User: The target is a protein kinase domain-containing protein from Pleosporomycetidae, possibly just one domain of it, paired with a 72-residue minibinder.

Target: MTTVDSSVFIKRPSFSALDALQGSGLLANLFLQELEVLELLASRPHPNIVQYYGCQVCRGRIVGLTLEQHPYTLQECLRNGYDLDLVSGQDEIKSAVAHLHSLGLAHNDIRPNNIMVSVERRWILIDMGACKPFGQDLITSGNPDWTTSSKQNDEVALCDLQIMLHHKI

Starting binder: SEANLTPRQREVMRELREAFEELFEEASELGLDPSVEEVMAAENPLELYRAIMDFLLEAFEQLDRQEAAEAQ

In silico complex, binder last:
Amino acid sequence: MTTVDSSVFIKRPSFSALDALQGSGLLANLFLQELEVLELLASRPHPNIVQYYGCQVCRGRIVGLTLEQHPYTLQECLRNGYDLDLVSGQDEIKSAVAHLHSLGLAHNDIRPNNIMVSVERRWILIDMGACKPFGQDLITSGNPDWTTSSKQNDEVALCDLQIMLHHKI
Amino acid sequence: SEANLTPRQREVMRELREAFEELFEEASELGLDPSVEEVMAAENPLELYRAIMDFLLEAFEQLDRQEAAEAQ
Repeated sequence: MTTVDSSVFIKRPSFSALDALQGSGLLANLFLQELEVLELLASRPHPNIVQYYGCQVCRGRIVGLTLEQHPYTLQECLRNGYDLDLVSGQDEIKSAVAHLHSLGLAHNDIRPNNIMVSVERRWILIDMGACKPFGQDLITSGNPDWTTSSKQNDEVALCDLQIMLHHKI
Repeated sequence: SEANLTPRQREVMRELREAFEELFEEASELGLDPSVEEVMAAENPLELYRAIMDFLLEAFEQLDRQEAAEAQ
């Protein structure tokens, strides 16, 4: 944008509501929180945690996140009866969660829809939207008993996952 | 179901829906038509946040296509 002088206004149409991610409202704050977690994970990567590649930018504005993609969620694999290594996969997710916990973060939403299965059949933990430092307030609804981010949330979720997978035959 | 949300979570749902309504109105004024299905179906703040992010991405993609078509 080149400004000619003070007597000439160059007006460009803007989609001003699209600045919501750069503002100070709730949506922007939630996005910023997830972005901070993803940036930390990019500097401390783990093979079983989704790789963050940066923000999507459109017309000079941040509009989203660029993440590695995988063909199926664990939920889809289970629903469709795909062949899985359930022991190896659970160990991979436990390793991913231990990595988050070593960084002082809990995932707080571990479930089959938040686990991707790669073409190499590795399990990849995704969706850091509820991932927060230990002790911070949670506003997610997946489990109303969880109002604070903690290791215990993840430990309960891993136990529940193990029980659910054990009953799949 | 929203019946399972805490009062704080219900307040967050309302705030996010208000933000979405503004985005939806502006997108419509620009002639954009991103999908609203996931936003309408969201039952908790995390789902709603994700759906709004997907809506925004689609809105920008539509705007880019609209401008590319006008440049030809």

What is the site like?

Model: The binder's first and third helices cover a hydrophobic stretch of the target from Phe15 to Phe31. Nearby lie the target's acidic Glu34 and Asp127, a loop around Thr140, and a patch around Cys58, Arg59 and Val63. All structures and binding changes here come from computation, not laboratory measurement. Each mutant alters the binder and is compared with the reference, the best design so far.

User: Is p.Phe60Ile likely to make the binder stickier toward the target?

Model: No, likely unchanged, so the starting design remains the reference. Phe60, in the third helix, rests against the target's Leu18, Cys58 and Val63. The smaller isoleucine keeps only Val63, and the binder's Glu67 loses its salt bridge to target Arg59. These contacts seem dispensable here.

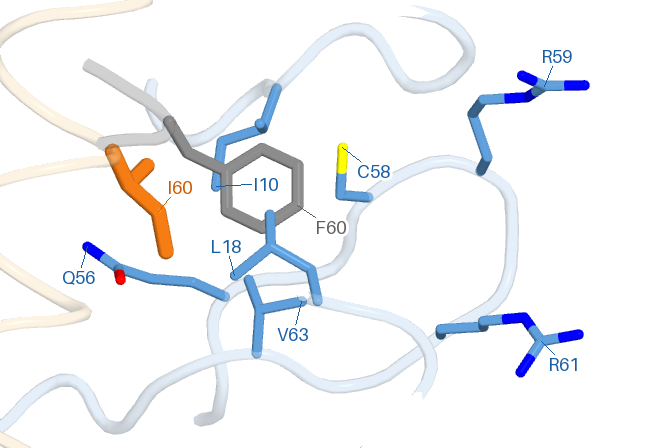
p.Phe60Ile near target Leu18, Cys58 and Val63, with the old side chain gray, the new one orange and target residues blue. Dashes in these pictures mark polar contacts in a single prediction; the description keeps to bonds found in a majority of the models.

User: Suppose p.Ile52Asp were present. Would this be a poorer binder?

Model: Yes, a far poorer one is predicted, with no reliable bound arrangement. Ile52, in the third helix, lies against target Leu27. Aspartate probably fails because burying a charge against leucine costs hydration and offers no polar partner.

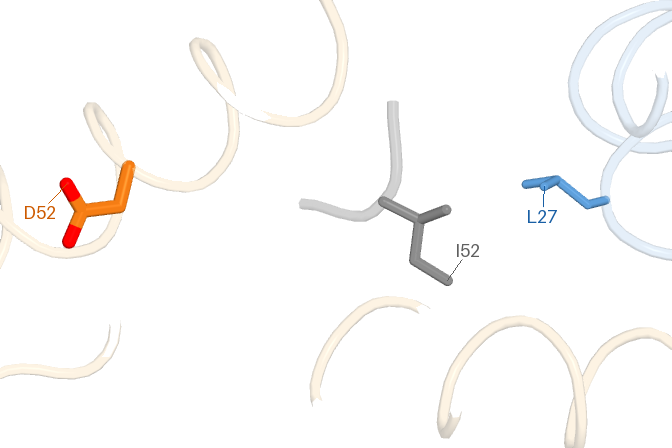
p.Ile52Asp beside target Leu27, overlaid on the reference pose.

User: Does the p.Leu16Asp + p.Ala27Leu + p.Leu30Phe + p.Leu46Gln mutant bind more tightly or more loosely than the reference?

Model: Far more loosely, by prediction, and its placement is uncertain. In the reference, Leu16 meets the target's Leu26, Leu27 and Leu30, and Leu46 meets its Asp109, Gly129 and Thr140. Binder positions 27 and 30 border target Phe15. Making two contacting leucines polar could be the cost, but no mutation is isolated.

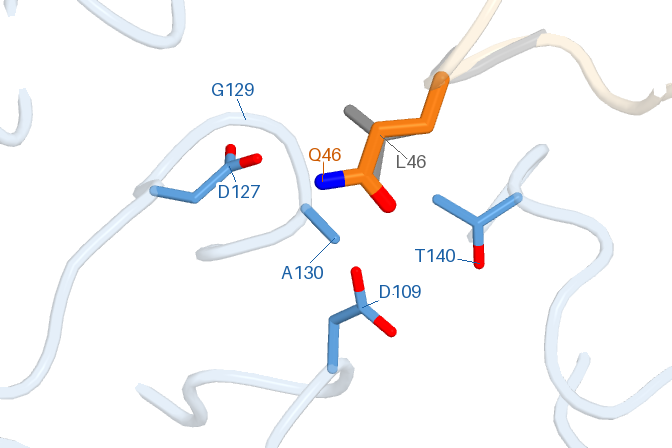
p.Leu46Gln near target Asp109, Gly129 and Thr140, overlaid on the reference pose.

User: Will the target be bound less tightly after p.Glu26Met + p.Leu32Phe + p.Tyr49Leu + p.Glu67Gln?

Model: Yes, much less tightly in the prediction, which finds no dependable complex. Binder Glu26 hydrogen-bonds to target Ser16 and Ala17, Tyr49 to target Glu34, and Glu67 pairs with target Arg59. The replacements give up that hydrogen-bonding ability or charge, though the blame cannot be divided. The binder's loop residue Leu32 has no lasting contact.

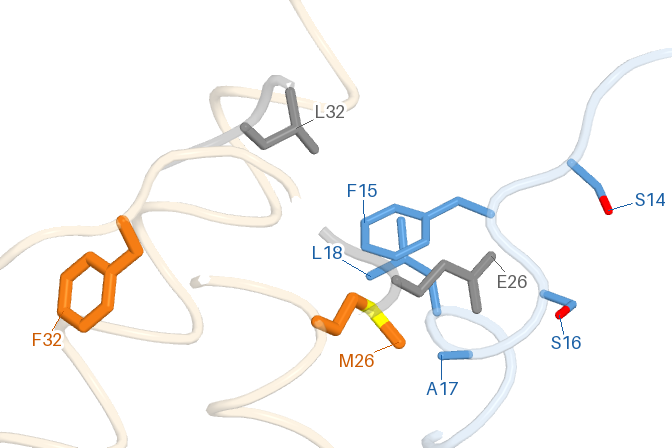
p.Glu26Met + p.Leu32Phe with target Phe15, Ser16 and Ala17, overlaid on the reference pose.

User: Is p.Leu57Ala likely to make the binder stickier?

Model: Yes, likely stickier, and this mutant becomes the reference. Leu57, in the third helix, only grazes target Gln56, and alanine makes no consistent contact. Meanwhile the binder's Glu67 and Glu70 gain salt bridges to target Arg12. Removing bulk may let the helix settle better.

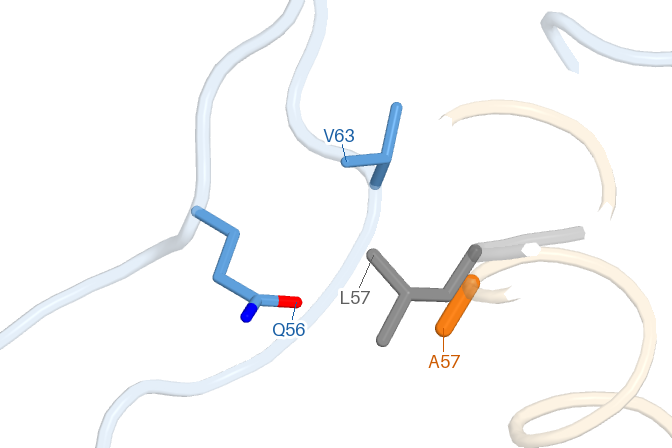
p.Leu57Ala near target Gln56 and Val63.

User: Suppose p.Leu30Ile + p.Asn44Gln + p.Phe60Tyr + p.Glu67Gln were present. Would binding be poorer?

Model: Yes, poorer binding is predicted. Binder position 30 keeps target Phe15 but loses Pro13, position 60 loses target Cys58, and loop position 44 trades faint contacts. Neutral Gln67 gives up the salt bridges to target Arg12 and Arg59, a plausible but unproven contributor.

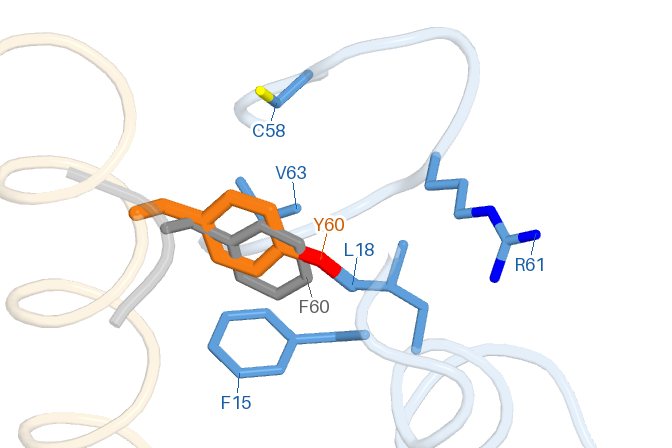
p.Phe60Tyr among target Phe15, Leu18, Cys58 and Val63.

User: Does p.Leu23Phe + p.Leu46Phe + p.Met53Phe + p.Asp64Glu tighten or loosen binding?

Model: It is predicted to loosen it greatly, leaving no trustworthy pose. In the reference, Leu23 touches target Ala17, Leu46 nestles by target Gly129 and Thr140, and Met53 meets target Leu21 and Phe31. Rigid rings may overcrowd these spots. Glutamate keeps Asp64's charge but lengthens its reach toward target Arg59.

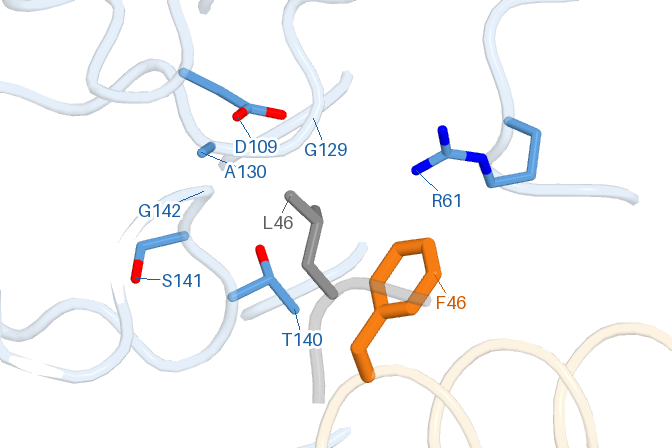
p.Leu46Phe near target Asp109, Gly129 and Thr140.

User: Will the target be bound less tightly after p.Thr6Ser?

Model: No, about equally tightly by prediction, so the reference stays. Thr6, in a binder loop, merely brushes target Pro144 and Thr147, and serine loses even that. Binder Arg8 gains target Ile139 while Glu70 loses its bridge to target Arg12. The threonine methyl seems to matter little.

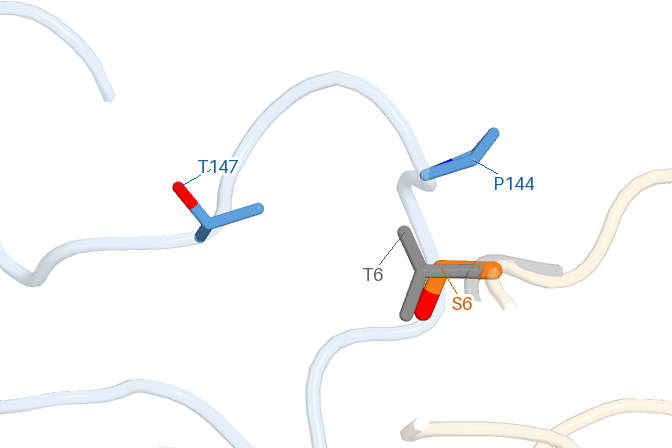
p.Thr6Ser near target Pro144 and Thr147.

User: Is p.Arg50Glu likely to make the binder stickier?

Model: No, likely far less sticky, with no convincing complex. Arg50, in the third helix, forms salt bridges with the target's Glu34 and Asp127. Reversing its charge presumably turns attraction into repulsion.

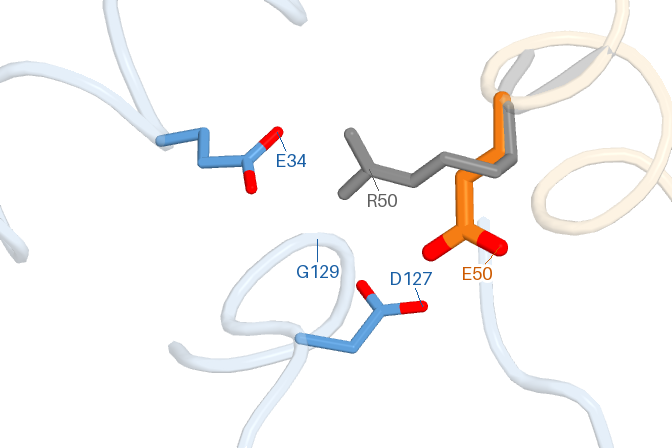
p.Arg50Glu facing target Glu34 and Asp127, overlaid on the reference pose.

User: Suppose p.Gln9Lys + p.Leu23Ile + p.Leu30Glu + p.Glu61Arg were present. Would this be a poorer binder?

Model: No, a better one is predicted, and all four mutations join the reference. Gln9, in the first helix, rests on target Pro144. Lysine instead lies along target Ile139 and Ser141 and hydrogen-bonds to the backbone of Ser141, Asn143 and Trp146, as suits an amine among carbonyl oxygens. Binder Ile23 keeps target Ala17, Glu30 keeps target Phe15, and Arg61 skims target Gln56. Binder Leu46 also gains a backbone hydrogen bond with target Thr140. Lysine is an appealing explanation, but the credit belongs to the set.

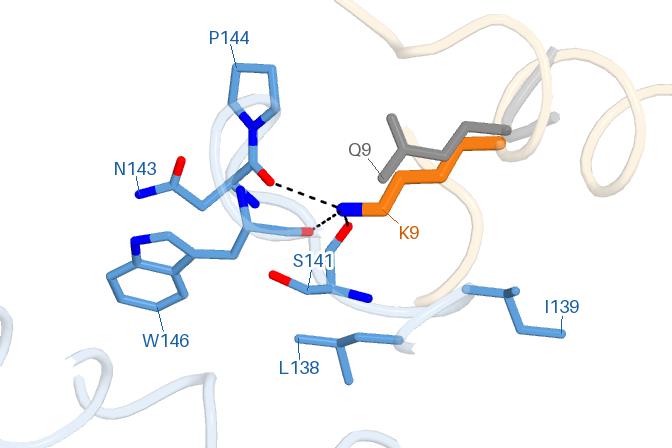
p.Gln9Lys by target Ile139, Ser141, Asn143 and Trp146.

User: Does the p.Ile23Leu + p.Asn44Leu + p.Leu46Tyr + p.Asp64Glu mutant bind more tightly or more loosely?

Model: Far more loosely in the prediction, without a credible placement. In the reference, Ile23 touches target Ala17, Asn44 touches target Gly142, and Asp64 pairs with target Arg59. Tyrosine may be too large for Leu46's spot by target Gly129 and Thr140, although the earlier mutant with a ring there also shares p.Asp64Glu.

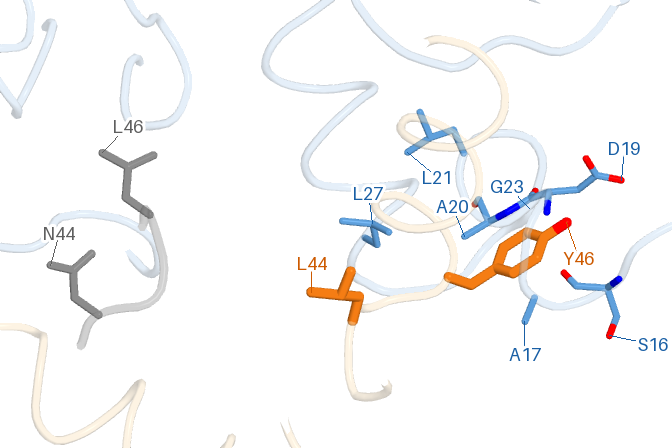
p.Leu46Tyr + p.Asn44Leu with target Ala17, Leu21 and Leu27, overlaid on the reference pose.

User: Will the target be bound less tightly after p.Lys9Phe + p.Val12Ala + p.Glu15Leu + p.Ile52Leu?

Model: Yes, much less tightly, in a modelled complex where the binder shifts. Phe9 cannot make lysine's hydrogen bonds and hardly reaches target Ile139. Binder position 12 moves from target Ile139 to Leu26, position 15 loosens from target Leu26, and position 52 leaves target Leu27. Binder Leu16 also loses target Leu27 and Leu30, so the disruption is widespread.

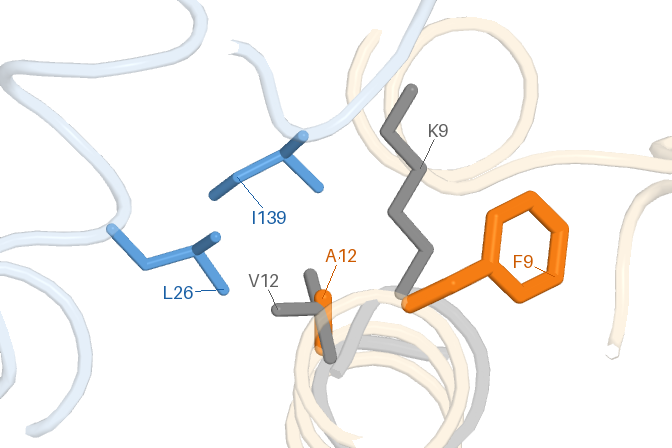
p.Lys9Phe + p.Val12Ala near target Leu26 and Ile139, with the old binder overlaid on the new pose.

User: Is p.Thr6Ser + p.Ile23Leu + p.Leu46Phe + p.Leu56Ala likely to make the binder stickier?

Model: No, likely far less sticky, and the pose moves. Phe46 leaves target Asp109 and Thr140 for Leu30 and Glu34. Binder Ala56 keeps target Leu18 but loses Leu21, Leu23 swaps target Ala17 for Phe15, and Lys9 loses hydrogen bonds. Serine at position 6 is harmless alone on an earlier reference, so added bulk at 46 and lost packing at 56 are likelier suspects.

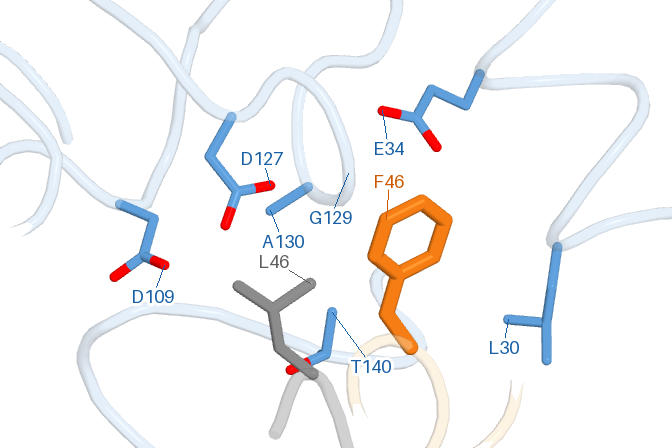
p.Leu46Phe among target Leu30, Glu34, Gly129 and Thr140.

User: Suppose p.Phe20His were present. Would binding be poorer?

Model: Yes, far poorer by prediction, with no well-defined complex. Phe20, in the first helix, has no persistent target contact, so the interface does not explain this. Polar histidine may disturb the binder's own packing.

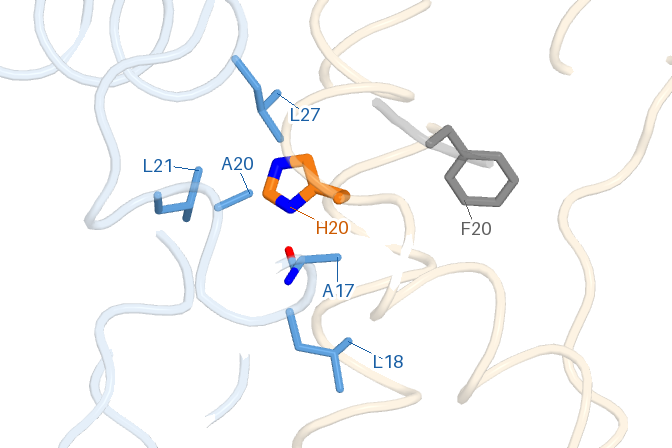
p.Phe20His with target Leu18, Leu21 and Leu27, overlaid on the reference pose.

User: Does the p.Ala57Ile mutant bind more tightly or more loosely?

Model: Far more loosely, the prediction says. Alanine hardly touches target Gln56 and Val63, whereas isoleucine presses on Val63 and Gly64. Binder Ala27 and Ala59 gain target Phe15, but Glu26 loses packing on target Ala17 and Leu18 and its hydrogen bond to Leu18. Since alanine also beats leucine, bulk here probably unseats better contacts.

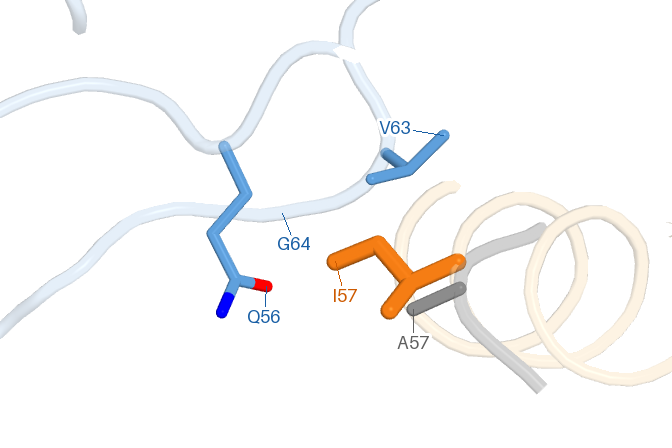
p.Ala57Ile near target Gln56, Val63 and Gly64.

User: Will the target be bound less tightly after p.Arg61Lys?

Model: No, about equally tightly by prediction, so arginine stays. Both are long, positive side chains that only brush target Gln56 from the third helix.

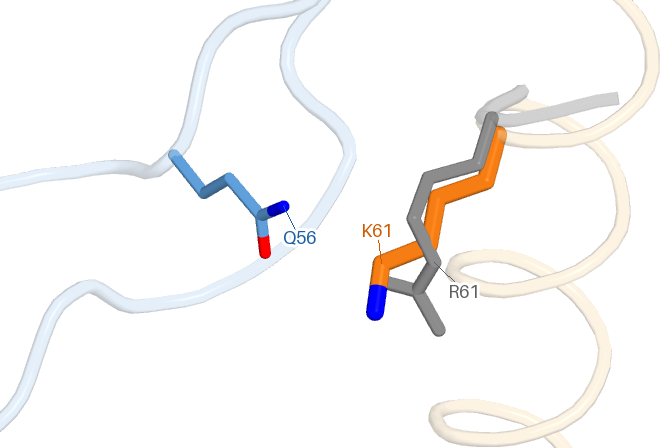
p.Arg61Lys beside target Gln56.

User: Is p.Thr6Asn + p.Glu15Phe + p.Ile23Val + p.Asp64Asn likely to make the binder stickier?

Model: No, likely far less sticky, with its placement unresolved. In the reference, Thr6 grazes target Pro144, Glu15 lies on target Leu26, Ile23 meets target Ala17, and Asp64 bridges to target Arg59. Asparagine removes that last charge, but any of the four could contribute.

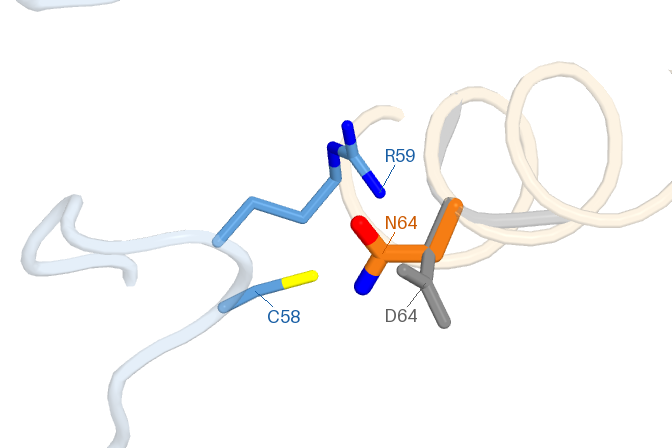
p.Asp64Asn near target Cys58 and Arg59, overlaid on the reference pose.

User: Which design is best overall?

Model: The one carrying p.Gln9Lys + p.Leu23Ile + p.Leu30Glu + p.Leu57Ala + p.Glu61Arg. It is predicted to bind far better than the start, with a confidently modelled interface.

Final binder: SEANLTPRKREVMRELREAFEEIFEEASEEGLDPSVEEVMAAENPLELYRAIMDFLAEAFRQLDRQEAAEAQ

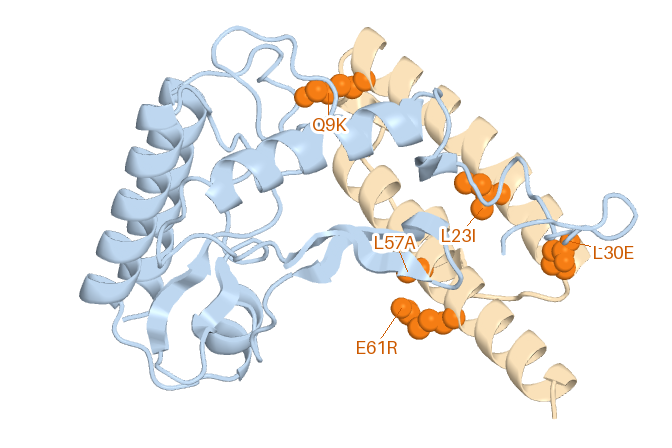
The whole final complex, with the target pale blue, the binder pale orange and side chains that differ from the start as orange spheres.

User: What does this target want from a binder?

Model: The predictions favor a hydrophobic center flanked by matched polar groups. Single mutations give the clearest support: a positive Arg50 facing target Glu34 and Asp127, a nonpolar Ile52 against target Leu27, a small Ala57, and Phe20, probably for the binder's own fold.

Other preferences rest on contacts and combined mutations. The binder's Leu16, Tyr49, Met53 and Leu56 cover the target's hydrophobic stretch, with Tyr49 also hydrogen-bonding to target Glu34. Binder Leu46 fits by target Thr140, Lys9 and Glu26 hydrogen-bond to the target's backbone, and acidic Asp64 and Glu67 pair with target Arg59. Binder positions 6, 60 and 61 tolerate serine, isoleucine and lysine, respectively.

The predictions argue against acids at binder positions 50 and 52, histidine at 20, bulk at 57 and, less certainly, aromatic rings at 46.